# Nanobody mutations against a lipocalin/cytosolic fatty-acid binding domain

The binder covers a largely hydrophobic surface of the target, formed by a helical stretch rich in leucine and methionine together with neighbouring strands and loops. The target is a lipocalin/cytosolic fatty-acid binding domain-containing protein from Deuterostomia, and the binder is a 119-residue nanobody.

Target sequence: MAQLVGSWKLVRSESFEEYLKEMGVNTPMRKLATHMHPSCEIKRDGDSFSIKMNVPVITIHEQGFTIGVPFEDLLPNGLKQMTIARLEDENKIRFLEEEESDKPHVVVREVIGDEMIMTCSKGDVKCTRIFKRIEN

Starting nanobody: EVQLVESGGGLVQAGGSLRLFCAASGFNFSISVLAWLRQAPGKRREWVALILPNGGAFYAKSVKDRFTISRDNAKNTVSLQMNSLKPEDTAIYFCAKLSPRNIFKVDSWGQGTQVTVSS

Predicted structure:
Amino acid sequence: MAQLVGSWKLVRSESFEEYLKEMGVNTPMRKLATHMHPSCEIKRDGDSFSIKMNVPVITIHEQGFTIGVPFEDLLPNGLKQMTIARLEDENKIRFLEEEESDKPHVVVREVIGDEMIMTCSKGDVKCTRIFKRIEN
Amino acid sequence: EVQLVESGGGLVQAGGSLRLFCAASGFNFSISVLAWLRQAPGKRREWVALILPNGGAFYAKSVKDRFTISRDNAKNTVSLQMNSLKPEDTAIYFCAKLSPRNIFKVDSWGQGTQVTVSS
């Protein structure tokens, strides 16, 4: 079962502030980001996806992309990155930098049961964020 | 159009206090995230403080417990109370509005107000 499409709520984060620091995120923004417990809406039309991360009133991050097609992703450090999304199976998307680097930036969203597990890494620094599906 | 106008900067001795003000117009202030940033000569612009629509505030480690960001939604103003000022606080201070669609992105900046802290 398990499909990425739907509405999700963040229930747990591990090592998120450490990941943000490795990404070069400033202290006030790191504190803000770790304070928030966003919802996530994922929509799909063919090979095109829309992912929107929200708290009440404020959209934290919004991205739209087509599998395999490079897109401009705005990173938490305020810089832009050219990213490619690969659908590894119907339950798992991997996001990679278009250009290889010495400190790879990788994000994985994977559905296992009623949870979506978001794993973020920058080089050797990794974090895990766990979302639970919400009924609309 | 969106306008952010800073005021309240000036020269102050170390240990002193200043209060900066930012008058905002041209956008829905009450639902916006506002920020103060600063830039010292020869250095990169750095984040000082953020404030959410509901008043929740977040600070850089270097200014925590010395600076207080606040907002007045009735007057469309955000302010920065700066206490126990140090020479390293010398900078141009900017008021900023963050994007309603992506809080990592600054939407608009003011022109800045100079704060100089003498020893």
């Amino acid at each position: 079962m398990a499909q990425l499409v739907g509405s999700w709520k963040l229930v747990r984060s591990e090592s998120f502030e450490e990941y943000l620091k490795e990404m070069g995120v400033n202290t006030p923004m790191r504190k803000l980001a770790t304070h928030m417990h966003p919802s996530c809406e994922i929509k799909r039309d063919g090979d095109s996806f829309s992912i929107k991360m929200n708290v009440p009133v404020i959209t934290i991050h919004e991205q739209g992309f087509t599998i395999g097609v490079p897109f401009e992703d705005l990173l938490p450090n305020g810089l832009k990155q050219m990213t490619i999304a690969r659908l590894e199976d119907e339950n798992k998307i991997r996001f990679l930098e278009e250009e290889e680097s010495d400190k790879p930036h990788v994000v994985v969203r994977e559905v296992i049961g009623d949870e979506m597990i978001m794993t973020c890494s920058k080089g050797d620094v990794k974090c895990t964020r766990i979302f639970k599906r919400i009924e609309n | 159009e969106v306008q952010l106008v800073e005021s309240g900067g000036g020269l102050v001795q170390a240990g002193g206090s200043l209060r900066l003000f930012c008058a905002a117009s041209g956008f829905n202030f009450s639902i916006s995230v506002l920020a103060w940033l600063r830039q010292a000569p020869g250095k990169r612009r750095e984040w000082v403080a953020l404030i959410l629509p509901n008043g929740g505030a977040f600070y850089a480690k270097s200014v925590k417990d010395r600076f207080t960001i606040s907002r007045d939604n009735a007057k469309n103003t955000v302010s920065l109370q700066m206490n126990s000022l140090k020479p390293e606080d010398t900078a141009i201070y900017f008021c900023a509005k963050l994007s309603p669609r992506n809080i990592f992105k600054v939407d608009s900046w003011g022109q800045g107000t100079q704060v100089t802290v003498s020893s």

Numbering is sequential along each chain and follows no antibody scheme. All structures and binding effects here are computed, and none has been tested by experiment.

At the start, binder W47, L50, L52, F58 and A60 lie against the target's helical stretch, while binder I31, V33 and P53 cover target V57 and I58. CDR3 makes backbone hydrogen bonds to target T59 and I60. Each mutant is made from, and compared with, the best design so far, called the parent.

## Mutant 1: G56I and F104W

The G56I/F104W mutant, modelled in complex with the target, is seemingly a much stronger binder. In CDR2, G56 has no steady contact, whereas I56 rests on target H35. In CDR3, W104 keeps the phenylalanine's contacts with target M29, I60 and P76 and adds A33 and L75, although binder I103 loses target L32.

Both larger side chains plausibly bury more hydrophobic surface, but their contributions cannot be separated. This mutant becomes the parent.

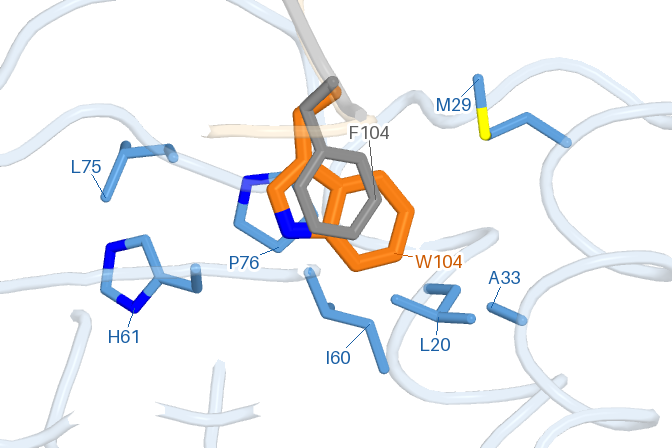
Binder F104W, with the old side chain in gray, the new one in orange, and target residues including M29, A33, I60, L75 and P76 in blue. The close-ups each come from a single predicted structure, whose polar contacts are dashed; some don't hold up in repeat predictions, and the text doesn't count them.

## Mutant 2: K105L

My guess from the model is that K105L leaves binding about unchanged. The CDR3 lysine lies against target L74, and the leucine meets target G78 instead. Removing the charge and trading one contact for another appears to make little difference. The parent keeps K105.

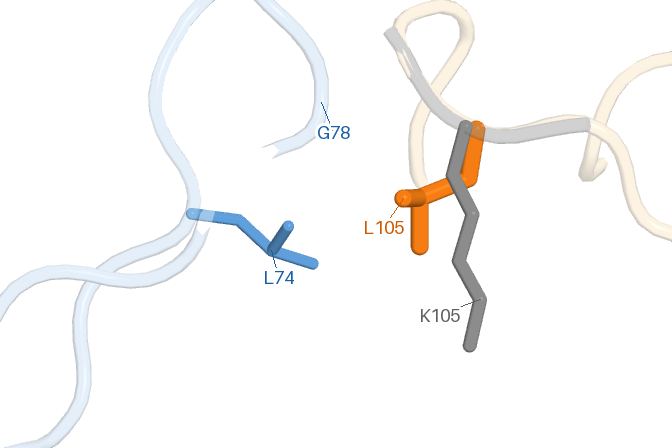
Binder K105L beside target L74 and G78.

## Mutant 3: F58L and K105M

Mutant F58L/K105M, assessed against the target, shows a large predicted loss in affinity. In the parent, F58 of CDR2 spans target P28, K31, L32 and H35 along the helix, and K105 touches target L74. The mutant cannot be placed reliably, so its contacts are unknown. Since position 105 tolerates leucine, I suspect the missing ring at 58, though this pair does not isolate it. Neither mutation is kept.

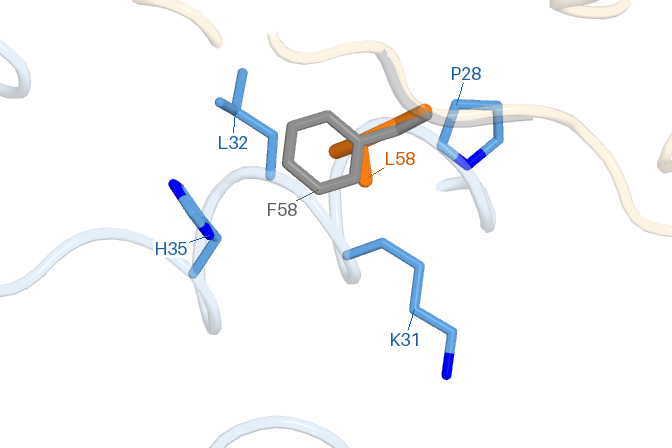
Binder F58L, laid onto the parent's pose, with target P28, K31, L32 and H35.

## Mutant 4: F58Y

Modelled with the target, the F58Y mutant looks like a much weaker binder. Tyrosine adds only a hydroxyl to the ring that covers target P28, K31, L32 and H35, yet no dependable binding arrangement emerges. The hydroxyl may crowd the helix or be buried without a hydrogen-bond partner. F58 stays.

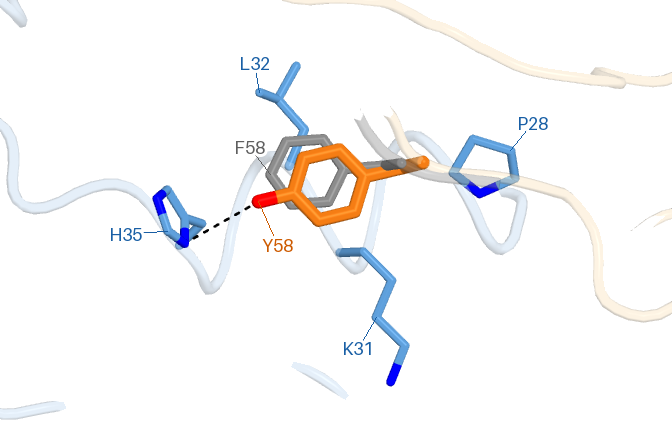
Binder F58Y with target P28, K31, L32 and H35.

## Mutant 5: F58I

I expect from the modelling that F58I greatly weakens binding. The phenylalanine's contacts along the target helix give way to an uncertain placement. Isoleucine is hydrophobic, but it is shorter, branches near the backbone and has no flat face. Taken with F58Y, this suggests that the site needs both the shape and the nonpolar edge of phenylalanine. The parent stands.

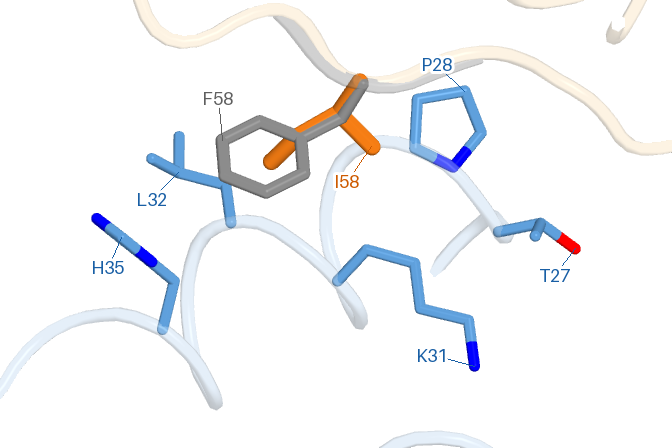
Binder F58I, superposed on the parent's pose, with target T27, P28, K31, L32 and H35.

## Mutant 6: L52Y and R101Y

For mutant L52Y/R101Y, the prediction is a large loss in affinity. In the parent, L52 of CDR2 sits on target L32, while R101 of CDR3 only grazes target T59 through E62. The mutant has no trustworthy docked position. A tyrosine may be too bulky beside the helix, but either mutation could be responsible, and both are dropped.

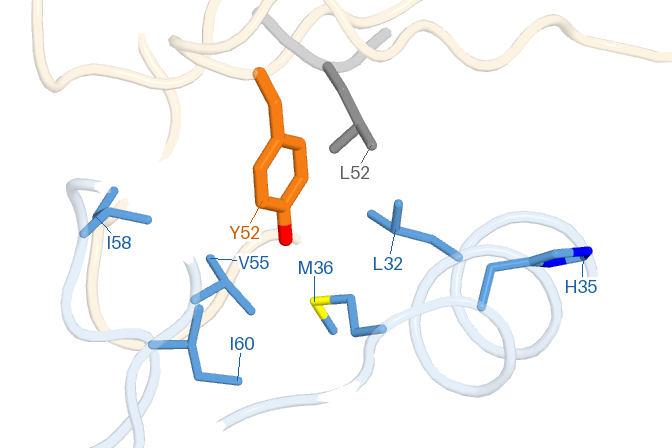
Binder L52Y among target L32, H35, M36, V55, I58 and I60.

## Mutant 7: A57G

The A57G mutant, modelled in the complex, is seemingly a stronger binder. Neither alanine nor glycine at this CDR2 position touches the target steadily, so direct contacts do not explain the gain. Glycine allows more backbone conformations, which might help the flanking binder residues I56 and F58 settle. A57G is carried forward in the new parent.

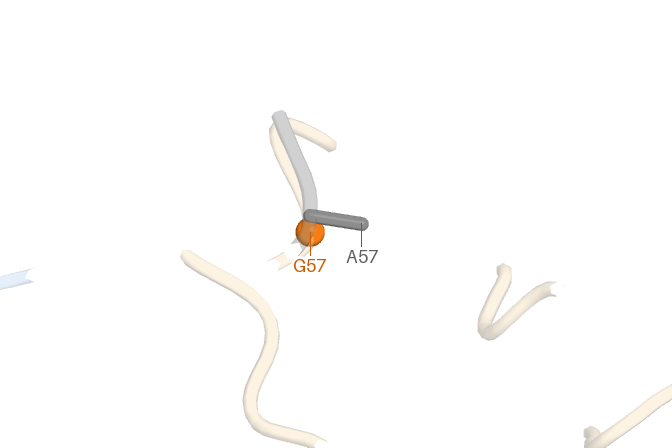
Binder A57G, with no target residue near enough to be drawn.

## Mutant 8: R101K

My prediction is that R101K leaves binding essentially unchanged. In the current parent, R101 forms a salt bridge with target E62. Lysine keeps the positive charge but only brushes target T59, I60, H61 and E62, which suggests that the bridge contributes little. R101 is retained.

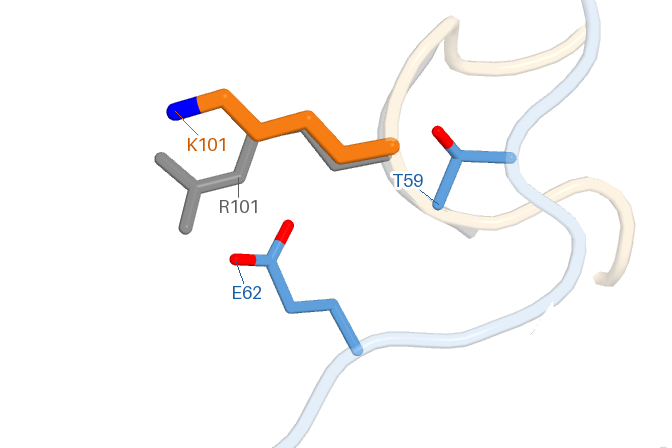
Binder R101K near target T59 and E62.

## Mutant 9: R101N

Mutant R101N shows no real change in computed affinity. Asparagine gives up both the charge and the salt bridge to target E62, and it makes only glancing contact with target T59 through E62. A small, neutral, polar residue apparently serves as well here. The parent stays.

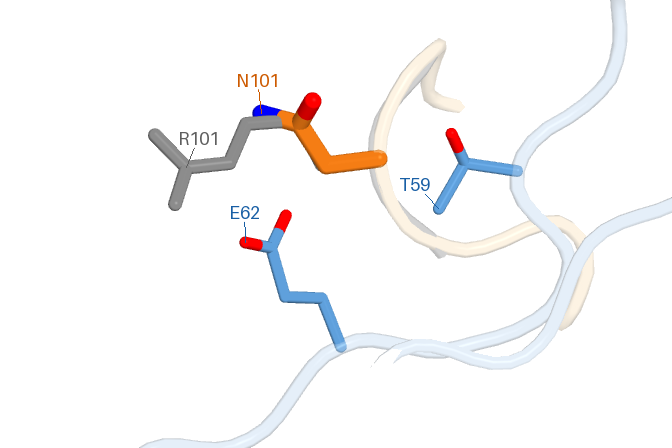
Binder R101N near target T59 and E62.

## Mutant 10: L34M and W104Y

The L34M/W104Y mutant, modelled with the target, seems no different as a binder. Position 34 in CDR1 has no steady contact with either side chain. Y104 holds target M29, I60 and P76 but loses the tryptophan's reach to A33 and L75.

Another aromatic ring therefore seems acceptable, unless L34M masks a cost. This also cautions against crediting the first mutant's gain solely to the tryptophan's extra contacts. Neither mutation is adopted.

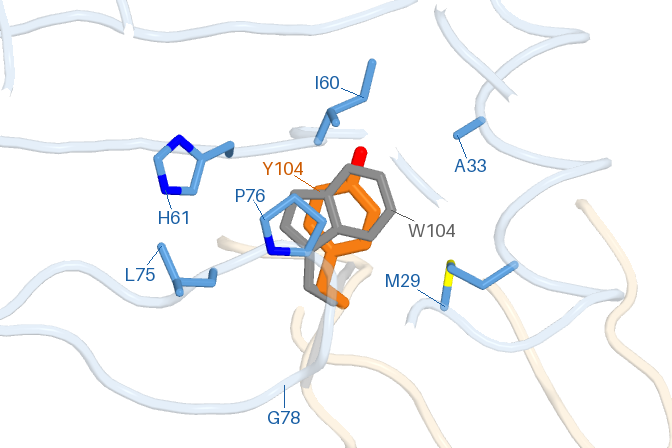
Binder W104Y with target residues including M29, A33, I60, L75 and P76.

## Mutant 11: R101L

My guess from the computed complex is that R101L weakens binding. The salt bridge to target E62 goes, and leucine scarcely meets target T59, H61 and E62. Lysine and asparagine lose the same bridge without penalty, so the likelier cause is a nonpolar side chain left poorly buried beside polar residues. The parent keeps R101.

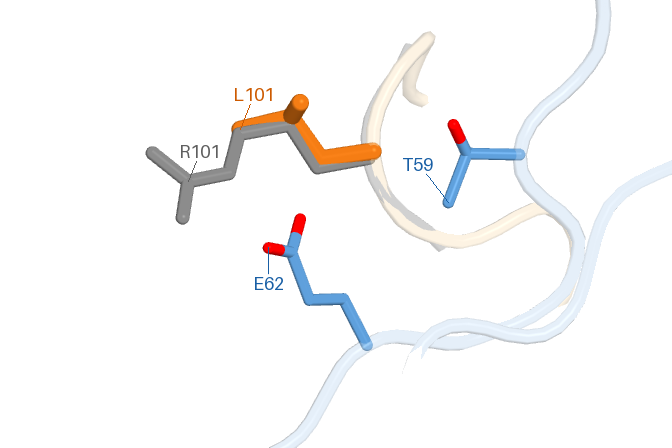
Binder R101L near target T59 and E62.

## Mutant 12: K105L

Mutant K105L, now built on the parent carrying G57, shows no appreciable change in predicted affinity. This time the leucine rests on target L74, as the lysine does. The hydrocarbon part of lysine probably already supplies what this contact needs. K105 stays.

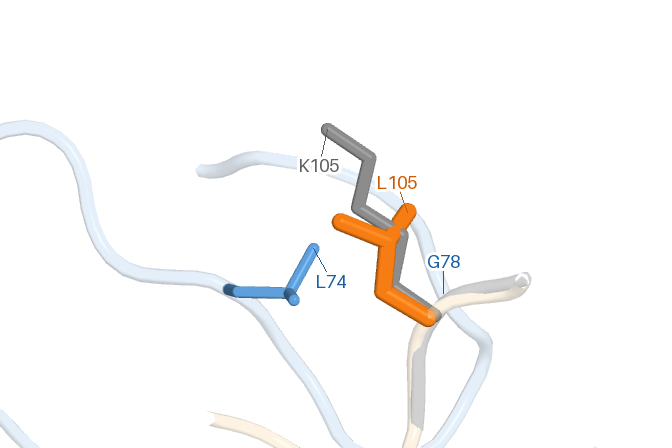
Binder K105L with target L74 and G78.

## Mutant 13: F58I and W104S

The modelled F58I/W104S mutant appears to be a far weaker binder. It removes the ring over target P28, K31, L32 and H35, as well as the ring against target M29, A33, I60, L75 and P76. No reliable complex results. F58I alone is already very costly in an earlier parent, so the serine's share is unknown. Both mutations are discarded.

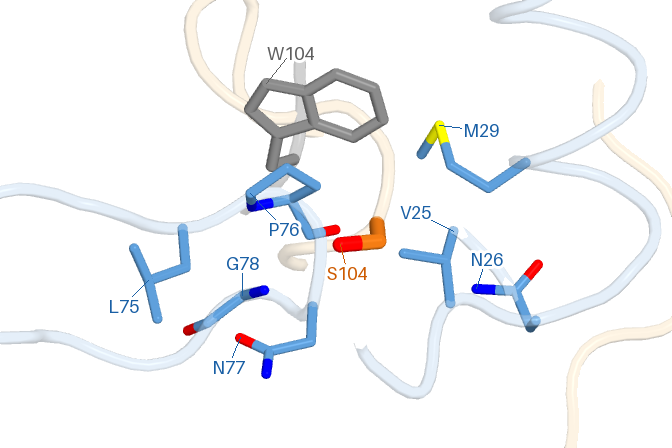
Binder W104S, laid onto the parent's pose, with target residues including M29, L75 and P76.

## Mutant 14: I31L and L98N

I predict that I31L and L98N together sharply weaken binding. In the parent, I31 of CDR1 contacts target V57, and L98 of CDR3 just skims target M29. The mutant's position on the target is unresolved, and these modest contacts hardly explain so large a loss. A polar residue at 98 might unsettle CDR3, or the altered branching at 31 might fit poorly. The parent stands.

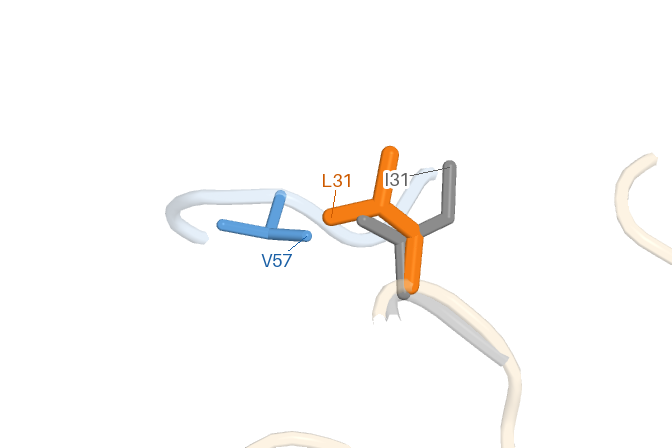
Binder I31L, superposed on the parent's pose, beside target V57.

## Mutant 15: N28T

For mutant N28T, computed affinity is about the same as the parent's. Neither residue at this CDR1 position makes a lasting contact with the target, consistent with a harmless exchange of small polar side chains outside the interface. N28 is retained.

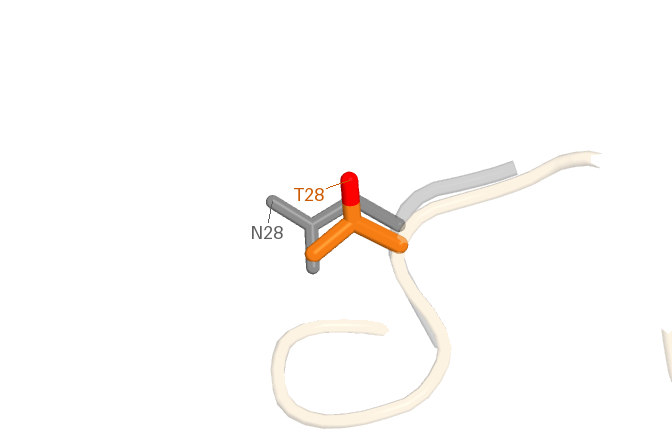
Binder N28T, with no target residue close enough to be shown.

## Mutant 16: W104L

The W104L mutant, modelled in complex with the target, is seemingly a much weaker binder. W104 reaches from target M29 and A33 on the helix across to I60, L75 and P76, whereas the leucine mutant finds no convincing placement. Phenylalanine and tyrosine both occupy this pocket in other designs, so I infer that it needs a broad ring and that hydrophobicity alone is insufficient. W104 stays.

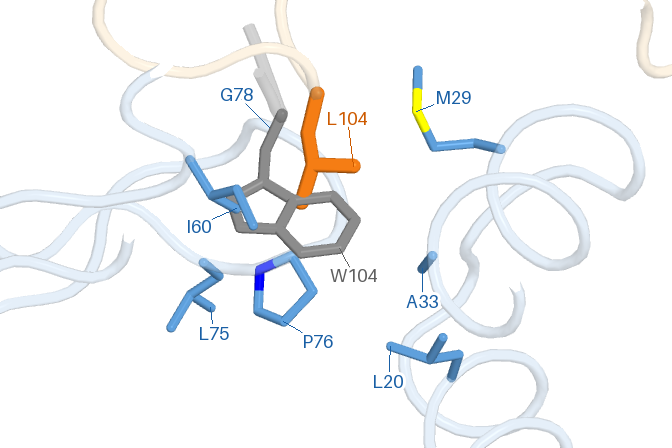
Binder W104L with target residues including L20, M29, A33, I60, L75 and P76.

## Final design: G56I, A57G and F104W

The best design is mutant 7, which carries G56I, A57G and F104W. It is predicted to bind far better than the starting nanobody, with moderate confidence in the modelled interface. The contact between binder I56 and target H35 is not a steady feature of this final model, so the role of I56 remains uncertain.

Final sequence: EVQLVESGGGLVQAGGSLRLFCAASGFNFSISVLAWLRQAPGKRREWVALILPNGIGFYAKSVKDRFTISRDNAKNTVSLQMNSLKPEDTAIYFCAKLSPRNIWKVDSWGQGTQVTVSS

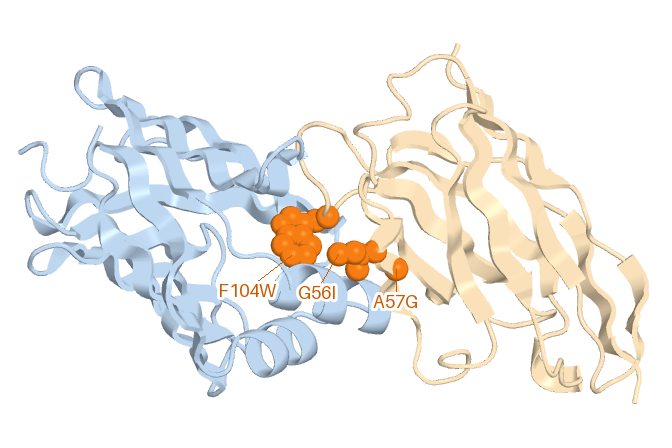
The whole final complex, with the target in pale blue, the binder in pale orange and the side chains that differ from the start as orange spheres.

## What this target wants from a binder

The predictions favor two aromatic anchors. One is phenylalanine at binder 58, lying along target P28, K31, L32 and H35. The other is tryptophan, or possibly tyrosine, at binder 104, among target M29, I60 and P76. Around them, hydrophobic binder residues W47, L50 and L52 cover the helix, and I31, V33 and P53 cover target V57 and I58. Binder I103 pairs its backbone with target I60. None of these supporting positions is tested alone.

The models also prefer glycine at binder 57 and a polar residue, charged or not, at 101. Lysine and leucine serve equally at 105. They disfavor tyrosine or isoleucine at 58 and leucine at 101 or 104. The pairs F58L/K105M, L52Y/R101Y and I31L/L98N are also predicted to be costly, although the responsible mutation in each is not established.